A patch that mixes greasy side chains with small polar residues and exposed backbone asks a binder to bury nonpolar surface without stranding hydrogen-bonding groups. That is the problem posed by this site on a DUF4332 domain-containing protein from Chloroflexota, and the binder facing it is a nanobody.

Target sequence: MTKLGSIASLDPELVKKLNSLDIMTNVALLERGAQPEGRDEIAASAGIDQVELLKALYLMDLERVNGVSWTNATLLTAAGVTTVPDLAFRNAEDLLPQLKQANTELGLLKRSPTPKVVKGWIEHARELSQVLFFGGNAEVY

Starting nanobody: QLQLVESGGGLVQAGGSMRLSCAASRNILFDSQGWHRQAPGKQRELVAKILLGFTFYADSVKGRFTISRDNTKNTVYLQMNSLKVEDTAVYYCAARPPGADEPYWGQGTQVTVSS

The two are predicted to dock like this:
Amino acid sequence: MTKLGSIASLDPELVKKLNSLDIMTNVALLERGAQPEGRDEIAASAGIDQVELLKALYLMDLERVNGVSWTNATLLTAAGVTTVPDLAFRNAEDLLPQLKQANTELGLLKRSPTPKVVKGWIEHARELSQVLFFGGNAEVY
Amino acid sequence: QLQLVESGGGLVQAGGSMRLSCAASRNILFDSQGWHRQAPGKQRELVAKILLGFTFYADSVKGRFTISRDNTKNTVYLQMNSLKVEDTAVYYCAARPPGADEPYWGQGTQVTVSS
Repeated sequence: MTKLGSIASLDPELVKKLNSLDIMTNVALLERGAQPEGRDEIAASAGIDQVELLKALYLMDLERVNGVSWTNATLLTAAGVTTVPDLAFRNAEDLLPQLKQANTELGLLKRSPTPKVVKGWIEHARELSQVLFFGGNAEVY
Repeated sequence: QLQLVESGGGLVQAGGSMRLSCAASRNILFDSQGWHRQAPGKQRELVAKILLGFTFYADSVKGRFTISRDNTKNTVYLQMNSLKVEDTAVYYCAARPPGADEPYWGQGTQVTVSS
């Protein structure tokens, strides 16, 4: 459990808006934002851009993986990884060049994660339960 | 089920420009989306990808192609500039919903670059 205000990679204005809804921690954000309806409510209630809310939720989810720091989670999102289940389906060989390009563009790490480290993330991701859900039928009938 | 429909392909002269569109049957804001291409006798290769404003480009197209997204139209675009004969391929739109083990694919659109 981590206070949102202590997470340097989050926009302070986003944190302020989430705190206004009594959403103070990464666990609270994941719980309140687990379902589509909860995410819509958070965005509408605090005037939060859906893109910024999703970036934060993906960051919180990916950080659950052992060895994934807030910086690594940001890098994974920049490389096109969404949630822990998505990461679990990846293979390291396809993901590594995308992580390298993302790191070159963002300048987050001195060296990109190694193949061994990335394989470890994927293996641990396969052991975690899904906590973000995207089942919504309002957009398709 | 997610349906993806590509459009905008055709014949263009080398050095020309073309814009591909991929219309989705639902909101795809949450999905990782991309364009792939397959030339005759070759394997399908990733061209460009977009997620929440982050983009990726294959080295062969970087600086010439631009992926973008219009969330109000559930549509992803590929702007292709400075086209070369080697860009000739069937271009496929792909979207990977969070947690899906496989991407959803469109039917493809032919791009032919003549010298």

Structures and outcomes alike are computed here, with no assay behind them. Numbering runs sequentially along each chain and follows no antibody scheme.

In the starting model, the binder's CDR1 loop lies against target L54, Y58 and F134. CDR2 covers the target's T77 to T82 stretch and the helices nearby, while CDR3 reaches target T82, F89 and F134. This design is the first lead, and each trial is built on the current lead and compared with it.

## Trial 1: Aromatics in CDR2

The first variant is L51→F + F54→Y, and predicted affinity for the target worsens sharply. In the lead, binder L51 sits against target T77, G80, V81 and T82, while binder F54 rests on target T77 and A78. The variant has no reliable bound structure. A ring at binder position 51 may be too bulky so close to the target's backbone, though the added hydroxyl at 54 could also matter.

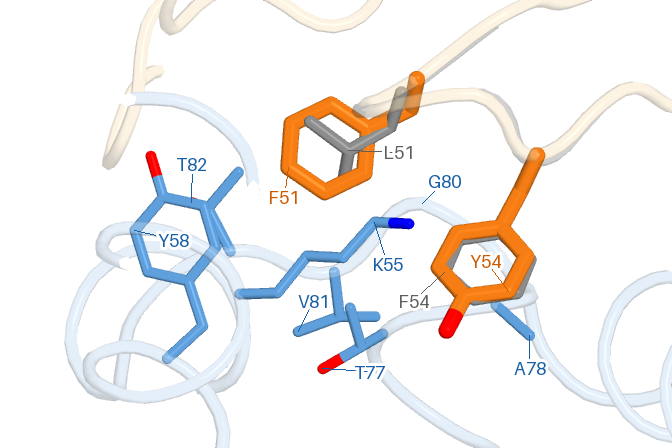
L51→F + F54→Y near target T77, A78, G80 and T82, with old side chains in gray, new ones in orange and target residues in blue. Only one of the repeated predictions is pictured each time, with dashes for its possible hydrogen bonds; only those that persist from model to model count as bonds in the text.

## Trial 2: Trading leucine and phenylalanine

In complex with the target, F30→L + L51→F is predicted to reduce affinity greatly. Binder F30 lies against target L54 and F134, and its backbone hydrogen-bonds to target Y58. Both positions stay hydrophobic, yet no convincing complex emerges, which suggests that shape matters as well as greasiness.

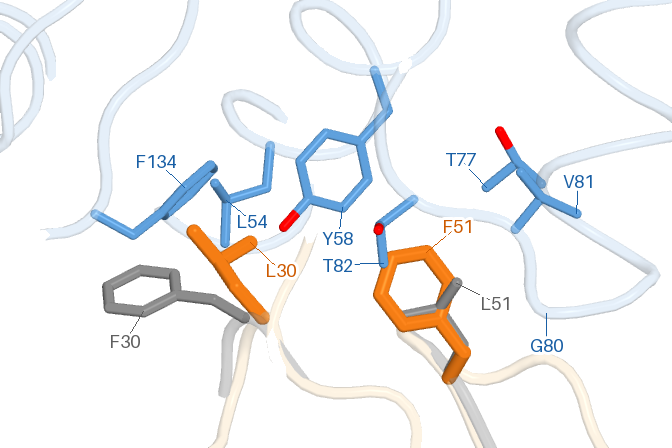
F30→L + L51→F laid onto the lead's pose, near target L54, Y58, G80 and F134.

## Trial 3: Leucines in CDR1 and CDR3

Against the current lead, the computed binding outcome for F30→L + R96→L is a large loss. Binder R96 sits near target R90, so removing its positive charge could ease a repulsion. But the variant cannot be placed with confidence, and any such benefit may be masked by losing the ring of binder F30.

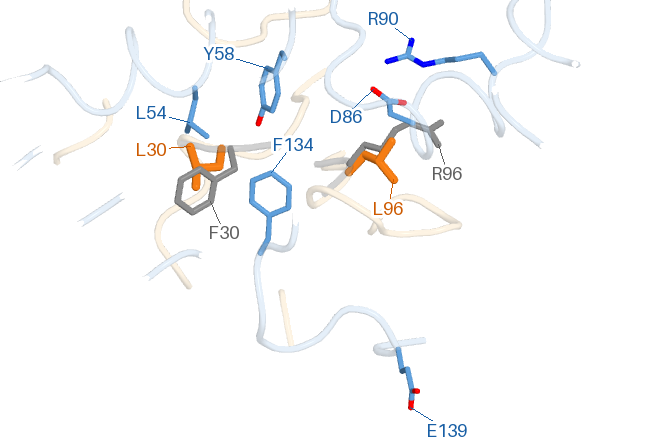
F30→L + R96→L with target L54, Y58, R90 and F134.

## Trial 4: An amide and an indole

Next is L52→Q + F54→W, and predicted affinity falls steeply. Binder L52 nestles among target V51, L54, K55 and Y58, a largely nonpolar setting that probably suits glutamine poorly. Tryptophan may also crowd target T77 and A78, but there is no trustworthy pose to check. The starting design remains the lead.

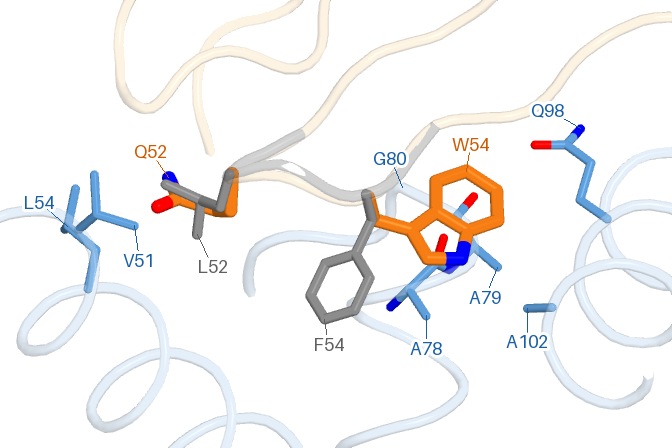
L52→Q + F54→W laid onto the lead's pose, near target V51, L54, A78 and A102.

## Trial 5: A pair of threonines

For the modelled complex, F56→T + D101→T is an affinity-enhancing change. Binder F56 leans on target Q98 and Q101, whereas the smaller T56 meets target A102. Binder position 101 touches target F89 both before and after. Elsewhere, binder S32 gains packing against target G80 and binder F54 against target T74, while binder R26 loses target V140.

Threonine may fit the polar helix face better than a large ring does, and a neutral residue may be easier than aspartate to lay against target F89. Neither substitution is tested alone, and both carry forward into the new lead.

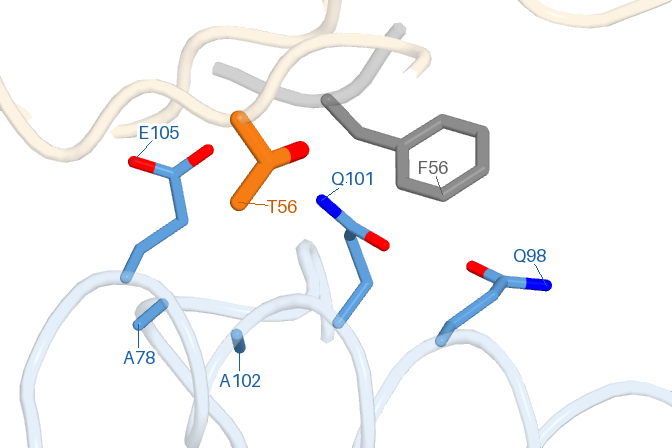
F56→T beside target Q98, Q101, A102 and E105.

## Trial 6: The same trade in a new background

Relative to the new lead, the predicted outcome for F30→L + L51→F is a large loss. Binder F30 now lies against target F134 and Y141, and binder L51 against target T77, G80 and T82. As in trial 2, the variant finds no dependable pose, so the threonines do not appear to make room for this trade.

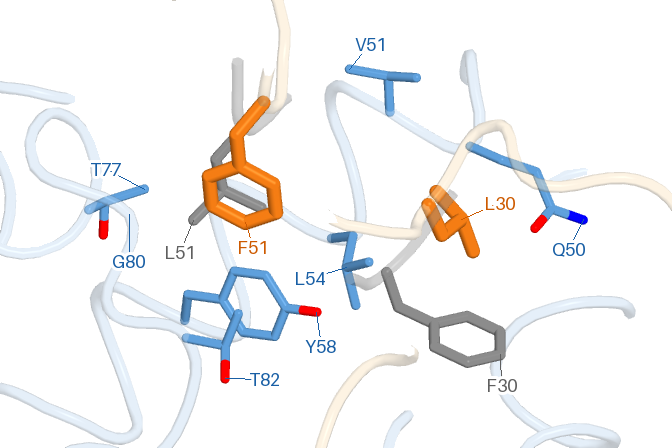
F30→L + L51→F with target L54, Y58, T77, G80 and T82.

## Trial 7: Around target F134

With F30→V + P98→M, computed affinity drops a long way. Binder F30 and P98 both touch target F134, and the proline also meets target T82. Valine has less reach than phenylalanine, and methionine gives up proline's restraint on the loop. Either could explain why the bound arrangement becomes uncertain.

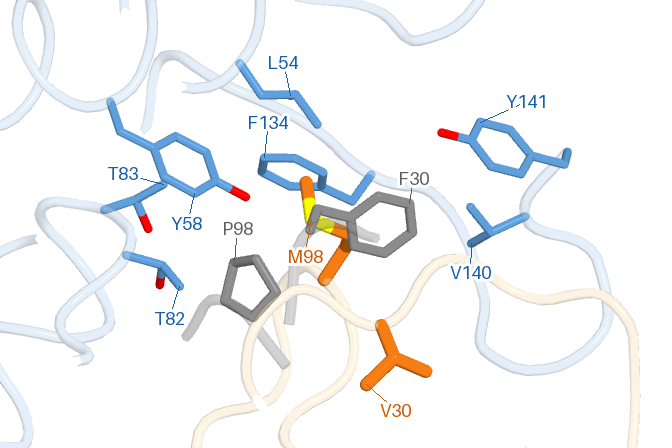
F30→V + P98→M laid onto the lead's pose, near target T82, F134 and Y141.

## Trial 8: Rings at two small positions

The S32→H + G99→F variant is predicted to be strongly affinity-reducing. Binder S32 hydrogen-bonds to the backbone of target G80, while binder G99 only grazes the surface around target T83, P85 and D86. The variant gives no credible complex. Histidine may be too large to keep serine's bond, or CDR3 may depend on glycine's backbone freedom.

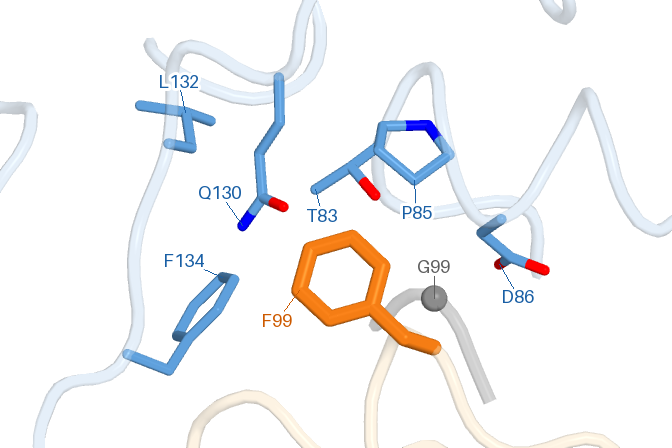
G99→F near target T83, P85, D86 and F134.

## Trial 9: Changing two charges

Compared with the current lead, the modelled outcome for R26→L + L51→D is a heavy loss. Binder R26 merely brushes target A138, so suspicion falls mainly on binder position 51. Aspartate there would shed water to face the backbone around target G80, with no obvious countercharge. This remains an inference, since the variant's placement is unresolved.

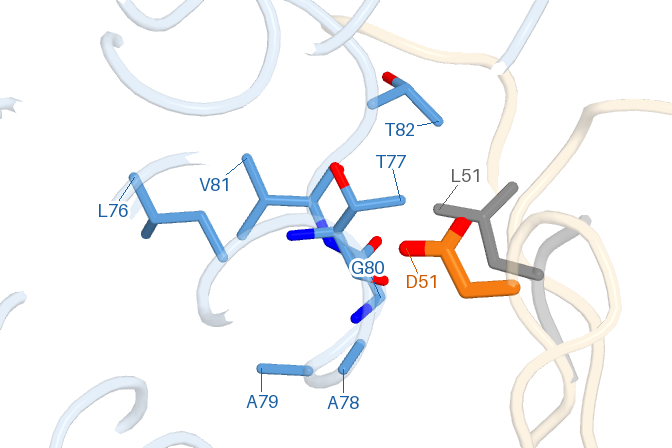
L51→D laid onto the lead's pose, beside target T77, G80, V81 and T82.

## Trial 10: Around target G80

Now comes S32→Y + L51→R, and expected affinity is much worse. Both original binder residues fit against target G80, whose lack of a side chain allows a close approach. Two much longer side chains could prop the surfaces apart, which would fit the absence of a well-defined complex.

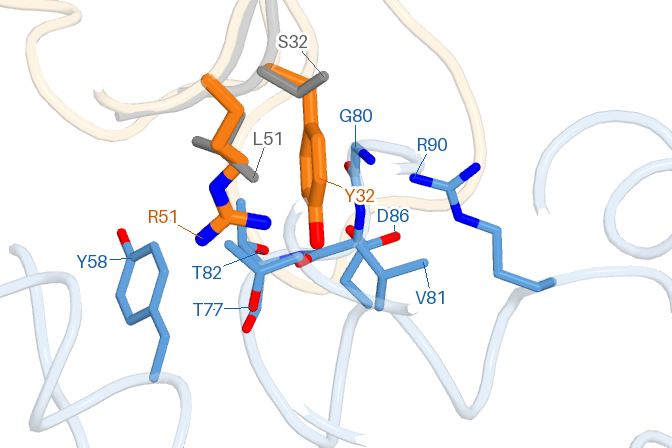
S32→Y + L51→R laid onto the lead's pose, near target G80, T82, D86 and R90.

## Trial 11: Replacing two tyrosines

In the computed complex, Y57→N + Y104→S is a strongly affinity-reducing change. Binder N57 keeps the backbone hydrogen bond that Y57 makes to target Q101 and adds one to target E105. Binder position 104 has no lasting target contact in either form. Binder L51 picks up target V81, and binder F30 loses target Y141. These modest shifts do not explain so large a drop, though the tyrosines may support the nanobody's own structure.

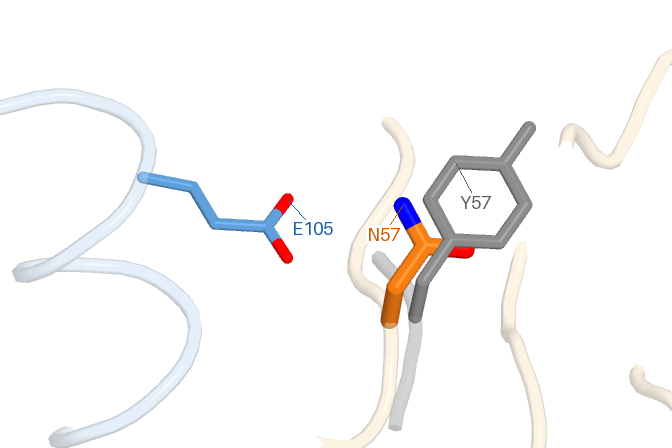
Y57→N beside target E105.

## Trial 12: A ring and a hydroxyl

Set against the current lead, the predicted result of L29→F + F54→Y is a large loss. Binder L29 touches target L54, and binder F54 lies among target K55, T74, T77, A78 and L106. Phenylalanine may crowd the first contact, or the hydroxyl may disturb the second. With no reliable pose, this trial cannot separate the two.

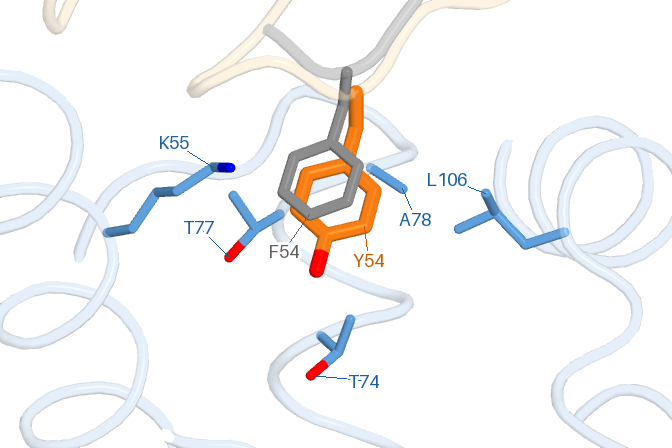
F54→Y laid onto the lead's pose, among target K55, T74, T77, A78 and L106.

## Trial 13: Histidine and valine in CDR2

For L51→H + T55→V, predicted affinity worsens greatly. Binder T55 hardly reaches target E105, whereas binder L51 is seated on target T77, G80 and T82. The new contacts cannot be read with confidence. Still, variants carrying phenylalanine, aspartate, arginine and now histidine at binder position 51 all fare badly, suggesting a need for leucine's particular nonpolar shape.

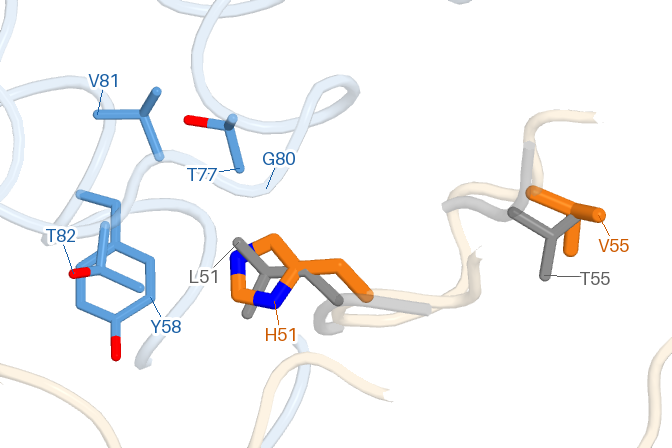
L51→H + T55→V with target Y58, T77, G80, V81 and T82.

## Trial 14: A shorter branch and an acid

The L52→V + P98→E variant is modelled as a major reduction in affinity. Valine may be too short to fill the space binder L52 occupies among target V51, L54, K55 and Y58. Glutamate brings charge and flexibility to the spot where proline meets target T82 and F134. No clear binding mode remains to show which matters more.

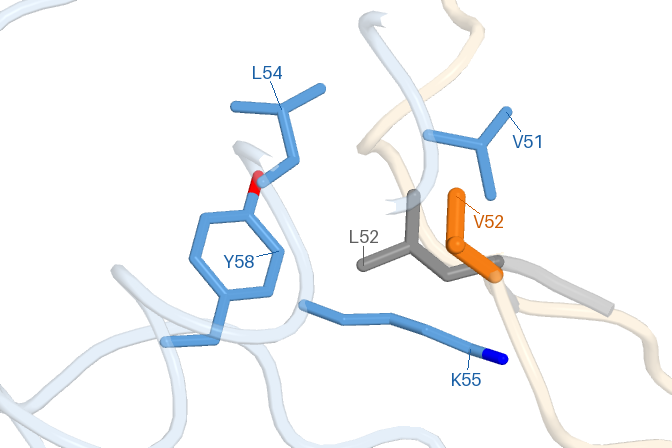
L52→V laid onto the lead's pose, among target V51, L54, K55 and Y58.

## Trial 15: Redistributing bulk in CDR1

With the current lead as the comparison, the computed outcome for L29→A + F30→W is a steep loss. Alanine removes most of the side chain that touches target L54, while tryptophan enlarges the ring beside target F134 and Y141. The variant has no settled position on the target, so extra bulk at one residue does not seem to make up for less at its neighbor.

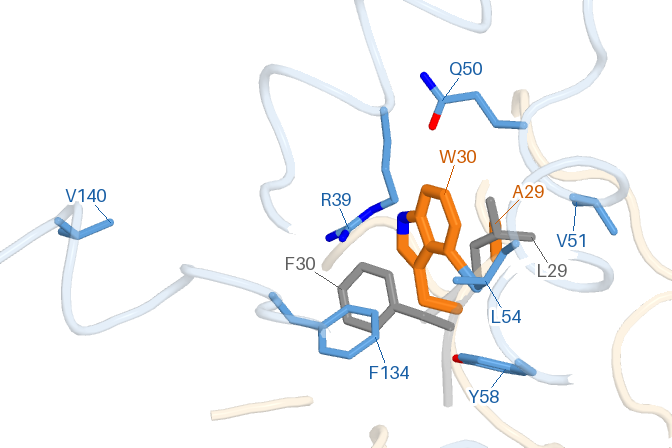
L29→A + F30→W with target V51, L54, Y58 and F134.

## Trial 16: Isoleucine and tyrosine

Here the pair is N27→I + L52→Y, and predicted affinity declines sharply. Binder N27 makes no consistent contact, which leaves binder position 52 as the likelier cause, although the variant's pose is uncertain. Tyrosine may overfill the space beside target L54 and Y58. Together with the glutamine and valine variants, this hints that both size and hydrophobicity count there.

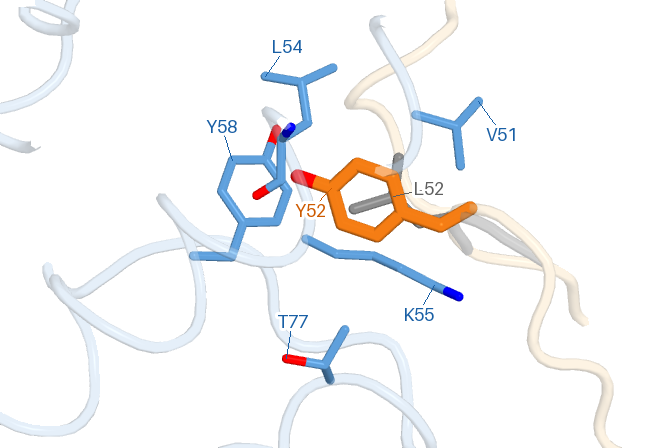
L52→Y laid onto the lead's pose, near target V51, L54, K55 and Y58.

## Trial 17: A hydroxyl and a positive charge

For the binder in complex with the target, F54→Y + T101→R is predicted to enhance affinity. Binder Y54 keeps the contacts with target T77, A78 and L106 but gives up those with K55 and T74. Binder R101 stays on target F89. Binder T56 also gains target Q101, while binder F30 loses target Y141.

Arginine can lie favorably against an aromatic ring, and tyrosine offers ring packing with a more water-friendly edge. Either might help, but the contacts do not settle which. Tyrosine's presence here also suggests that its partner substitutions drive the losses in trials 1 and 12. Both changes carry forward into the new lead.

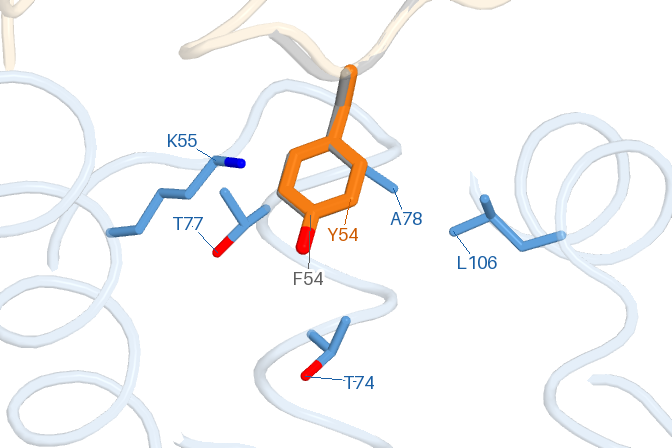
F54→Y among target K55, T74, T77, A78 and L106.

## Trial 18: A pair of aspartates

Against this lead, the predicted binding outcome for S32→D + P103→D is a large loss. Serine can donate a hydrogen bond to the backbone of target G80, which a charged aspartate cannot. Binder P103 has no persistent target contact but may shape CDR3. The variant yields no convincing complex, and the lead stands.

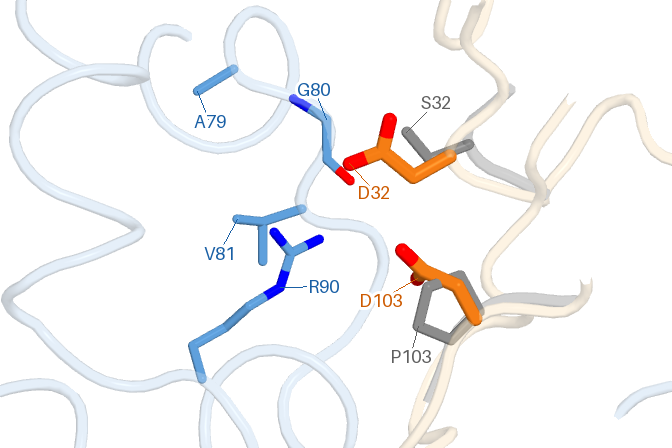
S32→D + P103→D laid onto the lead's pose, near target A79, G80, V81 and R90.

## The top-ranked design

The best design overall comes from trial 17: QLQLVESGGGLVQAGGSMRLSCAASRNILFDSQGWHRQAPGKQRELVAKILLGYTTYADSVKGRFTISRDNTKNTVYLQMNSLKVEDTAVYYCAARPPGAREPYWGQGTQVTVSS

It differs from the start by F54→Y + F56→T + D101→R and ranks far above it in predicted binding. Confidence in its modelled interface is moderate.

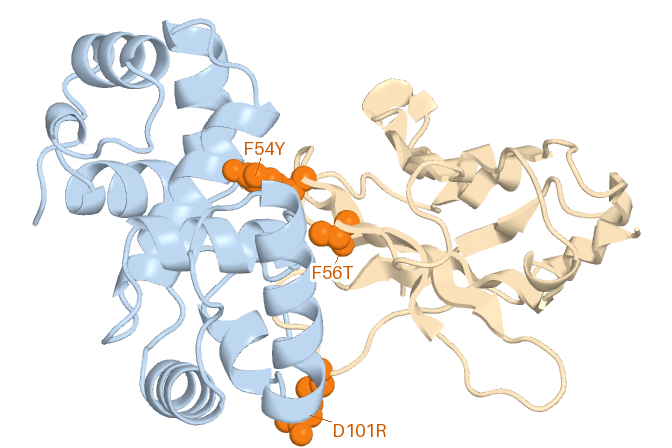
The whole final complex, with the target in pale blue, the binder in pale orange and the side chains changed by F54→Y + F56→T + D101→R as orange spheres.

## What this target wants

The predictions favor a closely fitted hydrophobic center. Binder L29 and L52 meet the helix carrying target L54, binder F30 and P98 share target F134, and binder L51 covers target T77, G80 and T82. Beside them, the binder's small S32 hydrogen-bonds to the backbone of target G80. Binder K49 bonds to target A79 and Q98, and binder K62 forms a salt bridge with target E105, though neither lysine is varied.

Around that center, the favored combination is tyrosine at binder position 54 against target T77, A78 and L106, a compact threonine at 56 against the helix carrying target A102, and arginine at 101 on target F89.

The predictions argue against resizing the central hydrophobic residues, making binder positions 51 or 52 polar, putting bulk or charge at 32, and replacing binder Y57 and Y104 together. Variants that replace the prolines or G99 in the binder's CDR3 also rank poorly. Because every trial changes two residues, these preferences are firmer for the combinations than for any single substitution.